Substitutions in a minibinder against a Bacteroidota sugar transporter

The starting design was a 69-residue minibinder that laid two helices against a sugar transporter from Bacteroidota, or possibly one domain of that protein. Every structure and binding outcome here was computed, not measured.

Target sequence: MKKLGLLVATLMITIGAFAQIEAPVKWSYAAKRISPTEAVVFLKATIQPGWHIYSQNVKEGGPIKTSFVFSPSKDFTLVGKAIEPKPTIKFEKAFKMNVSFFEKEVIFQQKIKVKSANAVTVKGKLEYMVCNDLKCLPPEEVSFTVAVGK

Starting design: QNQEQLQQLLKLLIAFYRMVKQQVKKAKKKAKKKGKSSVRREIRMLEEMLEQLREMMSLLMELMERMQQ

Folding the sequences together gives this model.
């Protein structure tokens, strides 16, 4: 038992070292109520130097675009799609094409129509792909929850 | 020539990843309406394919990075 437990622990340490994951993007969320019936959900990516994520409007054949899927709720409806600032356009060697992307930080804004003055919880998932000049990480899906106060 | 082939493979993997993601969305919508166990098995299989595609993309991207050095 002691020798087997040591072997398993050694294997787990080895696997962890090979599976070390870079996490160059941190997502944070906020909301602002504009009126009794309107609010904006802010989805912010904070991106480490040298890394970038992509616009929601990336051409087919390119990297995985940033996208948002909001969970259905009786307490609100979506108003249009999420708004993004003007992206940088640059030729990306890995895809042999011009791509639209963001560096440092980006805030996406989703307007919603809330059905009452009461607090509302907004849930959803986002998907993104992050690259630097040398490599990309596989696409990642992130669940989010944000409160819209009174 | 080898870099060009790897870039084409990467584009194909991303396209396949998008297609499988769409199939997952369709299957989840069907399961929500019907709740069938066979649809849940389909979702699990499709999600396993997504994981395999992520691993393949990770390996390919690492190979392409090494060839650029």
């Amino acid at each position: 038992m002691k020798k087997l437990g040591l072997l398993v622990a050694t294997l787990m340490i080895t696997i962890g070292a090979f599976a070390q994951i870079e996490a160059p993007v941190k997502w944070s969320y906020a909301a602002k109520r504009i009126s009794p019936t309107e609010a904006v959900v802010f989805l912010k990516a904070t991106i480490q130097p040298g890394w970038h994520i992509y616009s929601q409007n990336v051409k087919e054949g390119g990297p995985i675009k940033t996208s948002f899927v909001f969970s259905p709720s009786k307490d609100f409806t979506l108003v249009g799609k999420a708004i993004e600032p003007k992206p940088t356009i640059k030729f990306e060697k890995a895809f042999k094409m011009n791509v639209s992307f963001f560096e440092k930080e980006v805030i996406f804004q989703q307007k919603i129509k809330v059905k009452s003055a009461n607090a509302v919880t907004v849930k959803g998932k986002l998907e993104y792909m992050v690259c630097n000049d040398l490599k990309c990480l596989p696409p990642e899906e992130v669940s989010f929850t944000v409160a819209v106060g009174k | 020539q080898n870099q060009e082939q790897l870039q084409q493979l990467l584009k194909l993997l991303i396209a396949f990843y998008r297609m499988v993601k769409q199939q997952v969305k369709k299957a989840k919508k069907k399961a929500k309406k019907k709740g069938k166990s066979s649809v849940r098995r389909e979702i699990r299989m499709l999600e396993e394919m997504l994981e395999q595609l992520r691993e393949m993309m990770s390996l390919l991207m690492e190979l392409m990075e090494r060839m650029q050095q």

On binder helix 1, Q7 and K11 met target residues K93 to K96, I14 sat among the target's nonpolar I64, F95 and M129, and Y17 and R18 also leaned on I64. Binder K21 paired with target E127 and E141. Helix 2 followed the target loop from K135 to P139, using M57, S58, M61 and E65. All substitutions were in the binder, each set made on the best design so far.

1. The first variant combined R18H, K21E, R54Y and M57T. R18 had hydrogen-bonded to the target backbone at G62 and P63, K21 had paired with target E127 and E141, M57 had rested on target P139, and R54 had only grazed that loop. In the prediction, the set rendered the binder less sticky toward the target, and it was dropped. No reliable pose emerged. Placing E21 beside two target glutamates may have contributed, but no substitution was isolated.

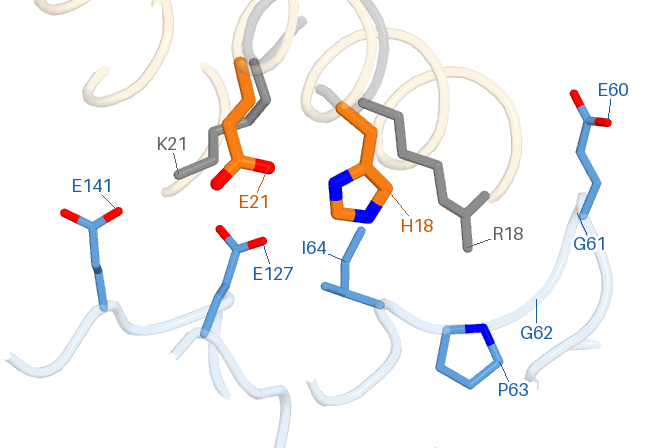
R18H and K21E overlaid on the earlier pose near target G62, P63, E127 and E141, with old side chains gray, new ones orange and target residues blue. In every panel, a dashed line is a polar contact in that particular model; the description keeps to bonds found in a majority of the models.

2. I14L and M61F altered two nonpolar contacts: I14 with target I64, F95 and M129, and M61 with target C136 and L137. With this pair, predicted binding improved greatly, and both were carried forward. L14 kept the same partners, F61 added target M129 and P138, and binder E4 gained a salt bridge to target K96. The aromatic ring plausibly covered the nonpolar surface more fully, though leucine may also have fitted better.

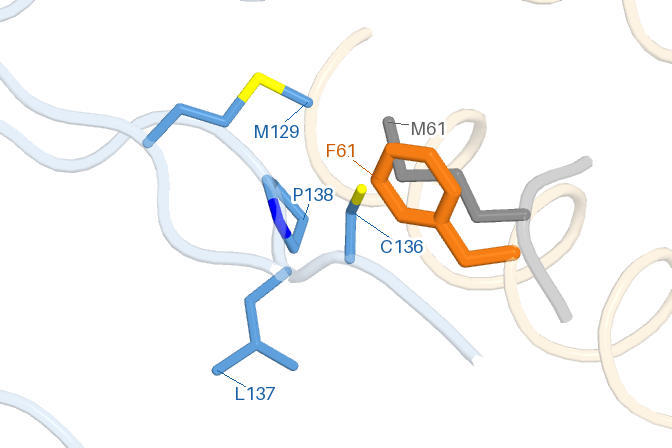
M61F beside target M129, C136, L137 and P138.

3. E4M replaced the partner of target K96, and L14E the leucine among target I64, F95 and M129. The pair was annotated as strongly affinity-reducing in the prediction and discarded. The binder could not be placed with confidence. Burying a carboxylate in a nonpolar patch was probably costly, as losing the salt bridge may have been.

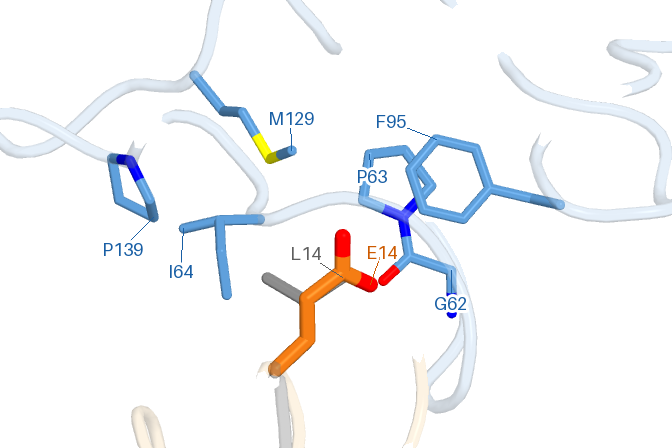
L14E overlaid on the earlier pose near target I64, F95 and M129.

4. L10M and K11E changed two residues lying against target F95, with K11 also hydrogen-bonded to its backbone. As modelled, they made the binder far less sticky and were not kept. The pose was uncertain. Glutamate cannot donate lysine's hydrogen bond, which offered one explanation, but methionine's share was unknown.

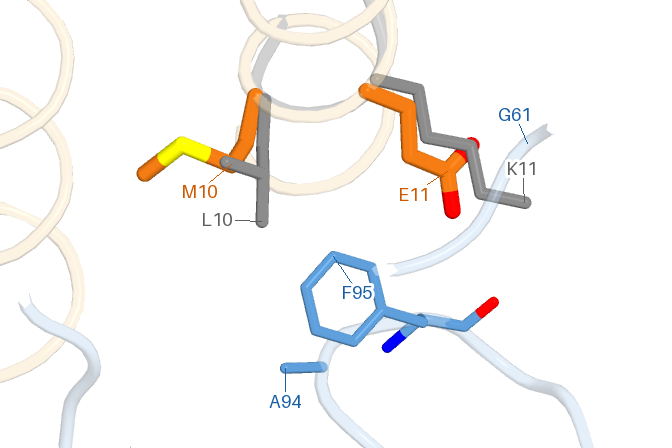
K11E and L10M overlaid on the earlier pose near target G61, A94 and F95.

5. K11I changed that same lysine, while Y17L replaced a ring that touched target I64 and P139 and hydrogen-bonded to target E127. With these substitutions, predicted binding weakened sharply, and both were set aside. There was no dependable structure to inspect, but neither new side chain could hydrogen-bond, and leucine probably covered less surface than tyrosine.

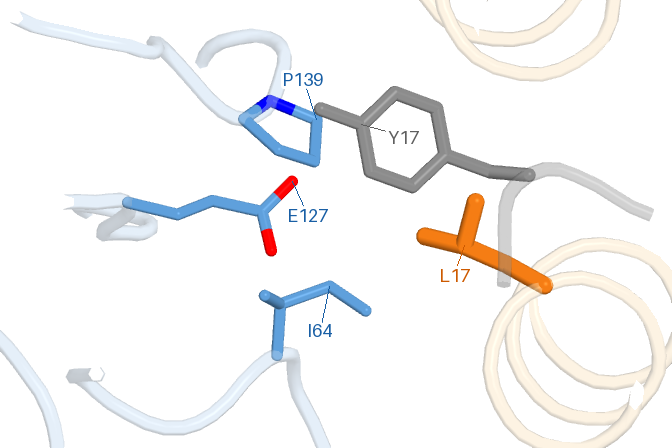
Y17L beside target I64, E127 and P139.

6. L9I, R54K, M56Q and E62D came together. Only R54 had made steady contact, touching target P138 and hydrogen-bonding to the backbone of P139. The computed annotation was affinity-enhancing, and this became the best design so far. K54 stayed on P138 without the hydrogen bond, D62 formed a salt bridge with target K135, and I9 and Q56 made no lasting contact. The new charge pair was a plausible but unproven cause.

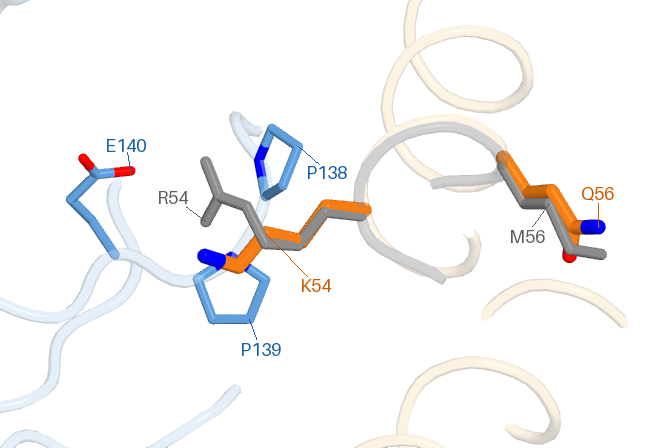
R54K and M56Q, shown with target P138, P139 and E140.

7. This variant carried K28E, K32N, E47R and S58R. K28 had sat near the similarly charged target K125 and S58 against target P138, while the others had no steady partner. The set rendered the modelled binder stickier, and all four were retained. E28 now paired with K125, and R47 with target E141 despite lying near K125. R58 stayed on P138, and binder K54 gained a salt bridge to target E140. Better overall charge matching seemed the likely reason.

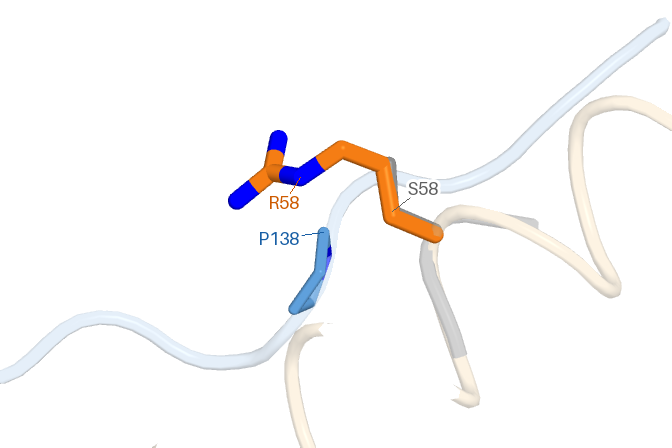
S58R beside target P138.

8. Q1P changed the binder's first residue, which had no steady contact, and R58Q changed a neighbour of target P138. With both, predicted binding held about steady, and neither was adopted. Q58 still touched P138, while the bridge from binder K54 to target E140 disappeared. Apparently neither that bridge nor the arginine was essential.

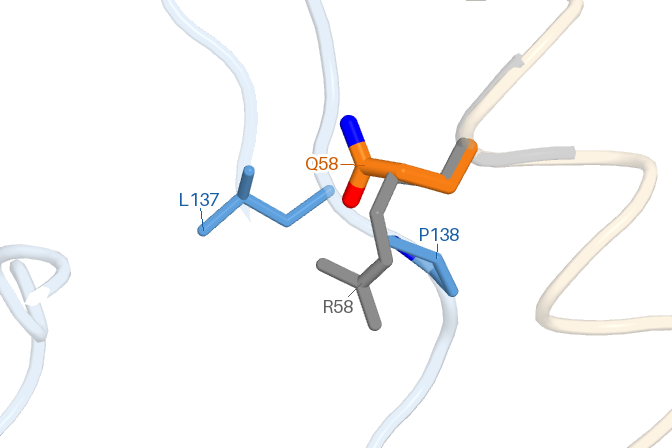
R58Q beside target L137 and P138.

9. Q7R and K21I followed. Q7 had hydrogen-bonded to the backbone of target K93 and touched K96, and K21 had bridged target E127 and E141. The prediction marked the pair roughly affinity-neutral, so it was not kept. R7 lay along target A94, F95 and the positively charged K96, and I21 rested on E141. The lost polar contacts were perhaps dispensable, or offset by new packing.

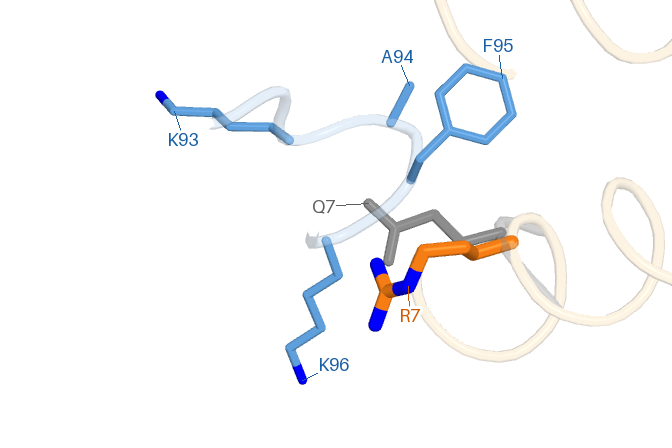
Q7R beside target K93, A94, F95 and K96.

10. L14F enlarged the residue facing target I64, F95 and M129, and F61V shrank the one covering target M129 and C136 to P138. The exchange left the binder far less sticky in the prediction and was dropped. No trustworthy pose resulted. Crowding at position 14, a gap at 61, or both could have been responsible.

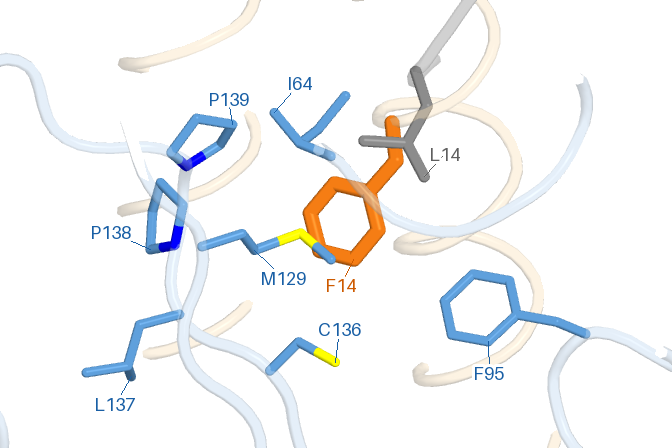
L14F with target I64, F95, M129 and C136 to P139.

11. Q7Y and L10W put large aromatics where Q7 had met target K93 and K96 and L10 had met target F95. With them, predicted binding weakened greatly, and neither was retained. Both rings touched F95 and hydrogen-bonded to the target backbone around G61, but the binder shifted. Its L14 lost target F95 and M129, and its R18 lost the bond to target G62. The added bulk seemed to pull helix 1 from its seat, a loss that new helix 2 contacts did not repay.

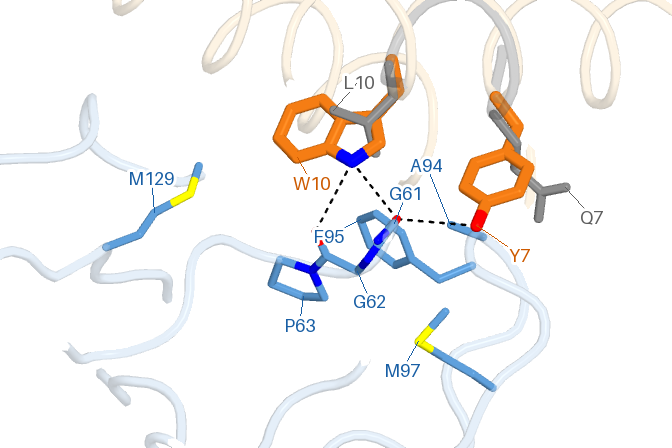
Q7Y and L10W near target G61, G62 and F95, with the old binder overlaid on the new pose.

12. E4I, R18K, K54Q and E65L altered four charged residues. E4, K54 and E65 had paired with target K96, E140 and K135 respectively, and R18 had bonded to the target backbone at G62 and P63. The computed annotation was strongly affinity-reducing, and the set was discarded. Placement was unreliable. The neutral replacements could not form salt bridges, and lysine may have been a poor stand-in for arginine's branched hydrogen-bonding group.

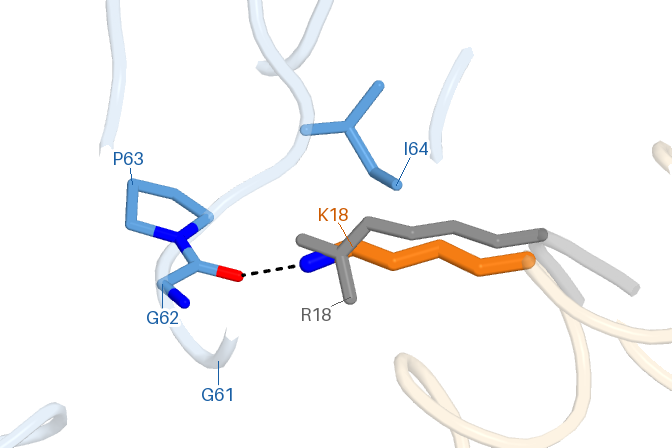
R18K beside target G61, G62, P63 and I64.

13. This variant combined L10Q, L14A, K54S and M57W. Both leucines had touched target F95, while K54 and M57 had lain against target P138. The changes made the modelled binder far less sticky and were not kept. In a shifted pose, W57 spread over target M129 and L137 to P139, Q10 moved to target K135 and C136, and S54 stayed on P138. A14 only brushed the target. Tryptophan's broad contact apparently could not make up for the lost leucine packing, and may itself have encouraged the shift.

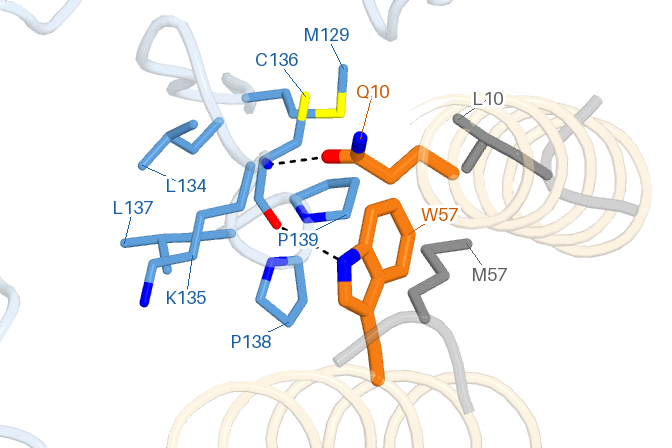
M57W and L10Q with target M129 and L134 to P139.

14. K11Q, R18L, K54F and R58M removed four positive charges. K11 by now only skimmed target G61 and F95, R18 held the target backbone at G62 and P63, and K54 and R58 touched target P138. With this set, predicted binding fell steeply, and it was dropped. No pose was convincing. Every variant replacing R18 had fared worse, suggesting that its hydrogen bonds mattered, although it was never changed alone.

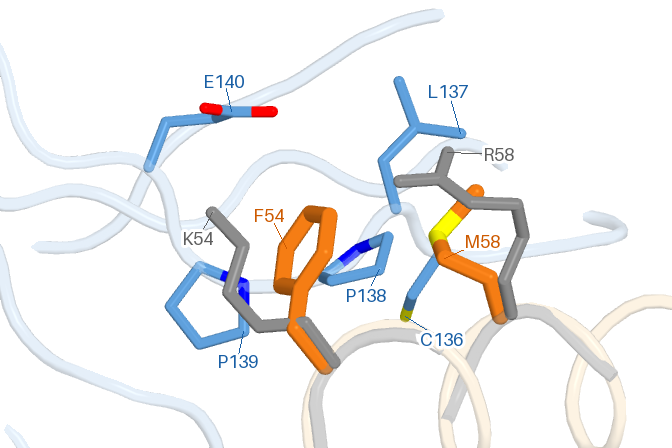
K54F and R58M overlaid on the earlier pose near target C136 to E140.

15. K54S shortened the residue contacting target P138 and E140, and E65K reversed the charge of one that touched target L134 and paired with K135. The prediction classed the pair as strongly affinity-reducing, and it was set aside. The binder's position was unresolved. Repulsion between binder K65 and target K135 was a likely factor, though the smaller serine may also have hurt.

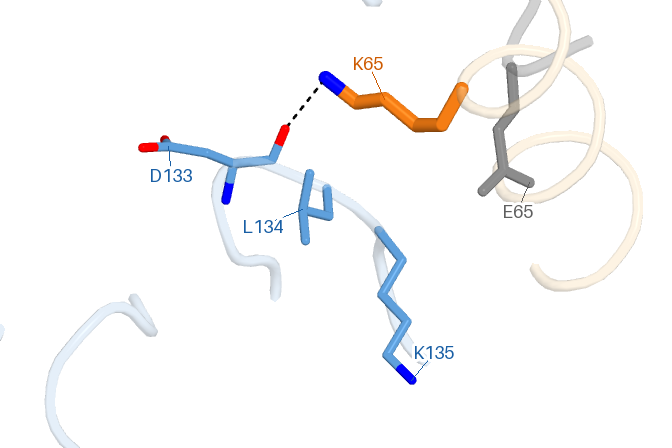
E65K beside target D133, L134 and K135.

16. K21M replaced the lysine bridging target E127 and E141, and K54R restored arginine where lysine had met target P138 and E140. As modelled, the binder was no more or less sticky to any clear degree, so the best design so far stood. M21 lay against E127, while R54 kept P138 and traded its salt bridge for a backbone hydrogen bond to target P139. Position 21 again appeared to tolerate a nonpolar side chain.

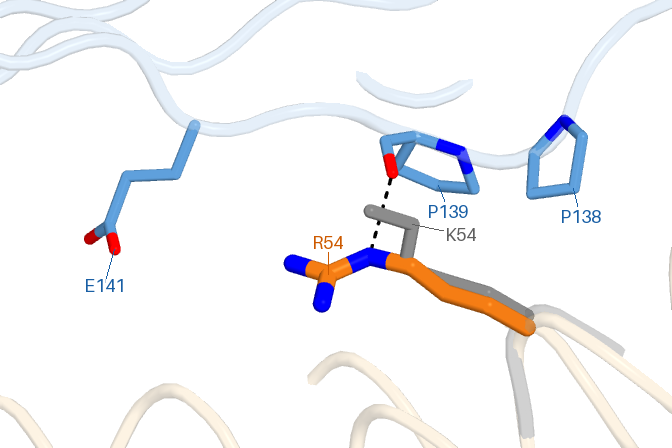
K54R near target P138, P139 and E141, with the old binder overlaid on the new pose.

17. Q1P and K25R changed two residues without steady target contacts. With them, predicted binding improved, and both were kept. P1 still had no partner, but R25 hydrogen-bonded to target S67, touched V69 and formed a salt bridge with E127, against which binder K21 now also packed. Arginine's longer reach was the likelier cause, since Q1P had earlier appeared in a neutral variant.

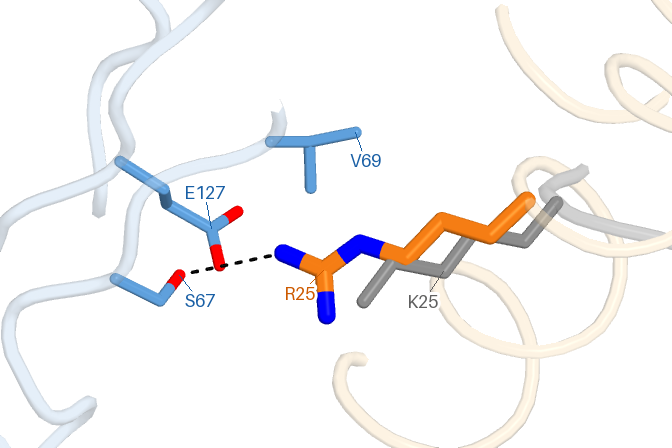
K25R beside target S67, V69 and E127.

Variant 17 was the best overall, accumulating the substitutions of variants 2, 6, 7 and 17. Its interface was confidently modelled, and its predicted binding was far better than that of the starting design.

Final design: PNQEQLQQILKLLLAFYRMVKQQVRKAEKKANKKGKSSVRREIRMLREMLEQLKEQMRLLFDLMERMQQ

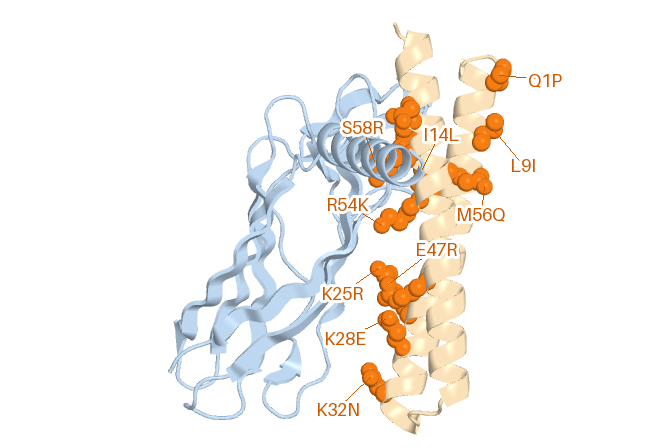
The final complex, with the target pale blue, the binder pale orange and side chains that differ from the start as orange spheres.

Against this target, the predictions favored a closely fitted nonpolar centre. Binder L10 and L14 covered target F95, with L14 also reaching I64 and M129, while binder Y17, M57 and F61 extended the packing across the target's C136 to P139 loop. Hydrogen-bond donors at binder positions 11 and 18, lysine and arginine respectively, appeared to suit the exposed target backbone.

Around that centre, the predictions favored complementary charges: acidic binder residues at 4, 28, 62 and 65 facing target K96, K125 and K135, and arginines at 25 and 47 facing target E127 and E141. Binder positions 7, 21, 54 and 58 allowed some variation. Because substitutions always came in groups, these individual preferences remained inferences. The predictions disfavored variants that put a charge or a much different size at 14, shrank 17 or 61, placed bulky aromatics at both 7 and 10, replaced K11 or R18, or reversed the charge at 21 or 65.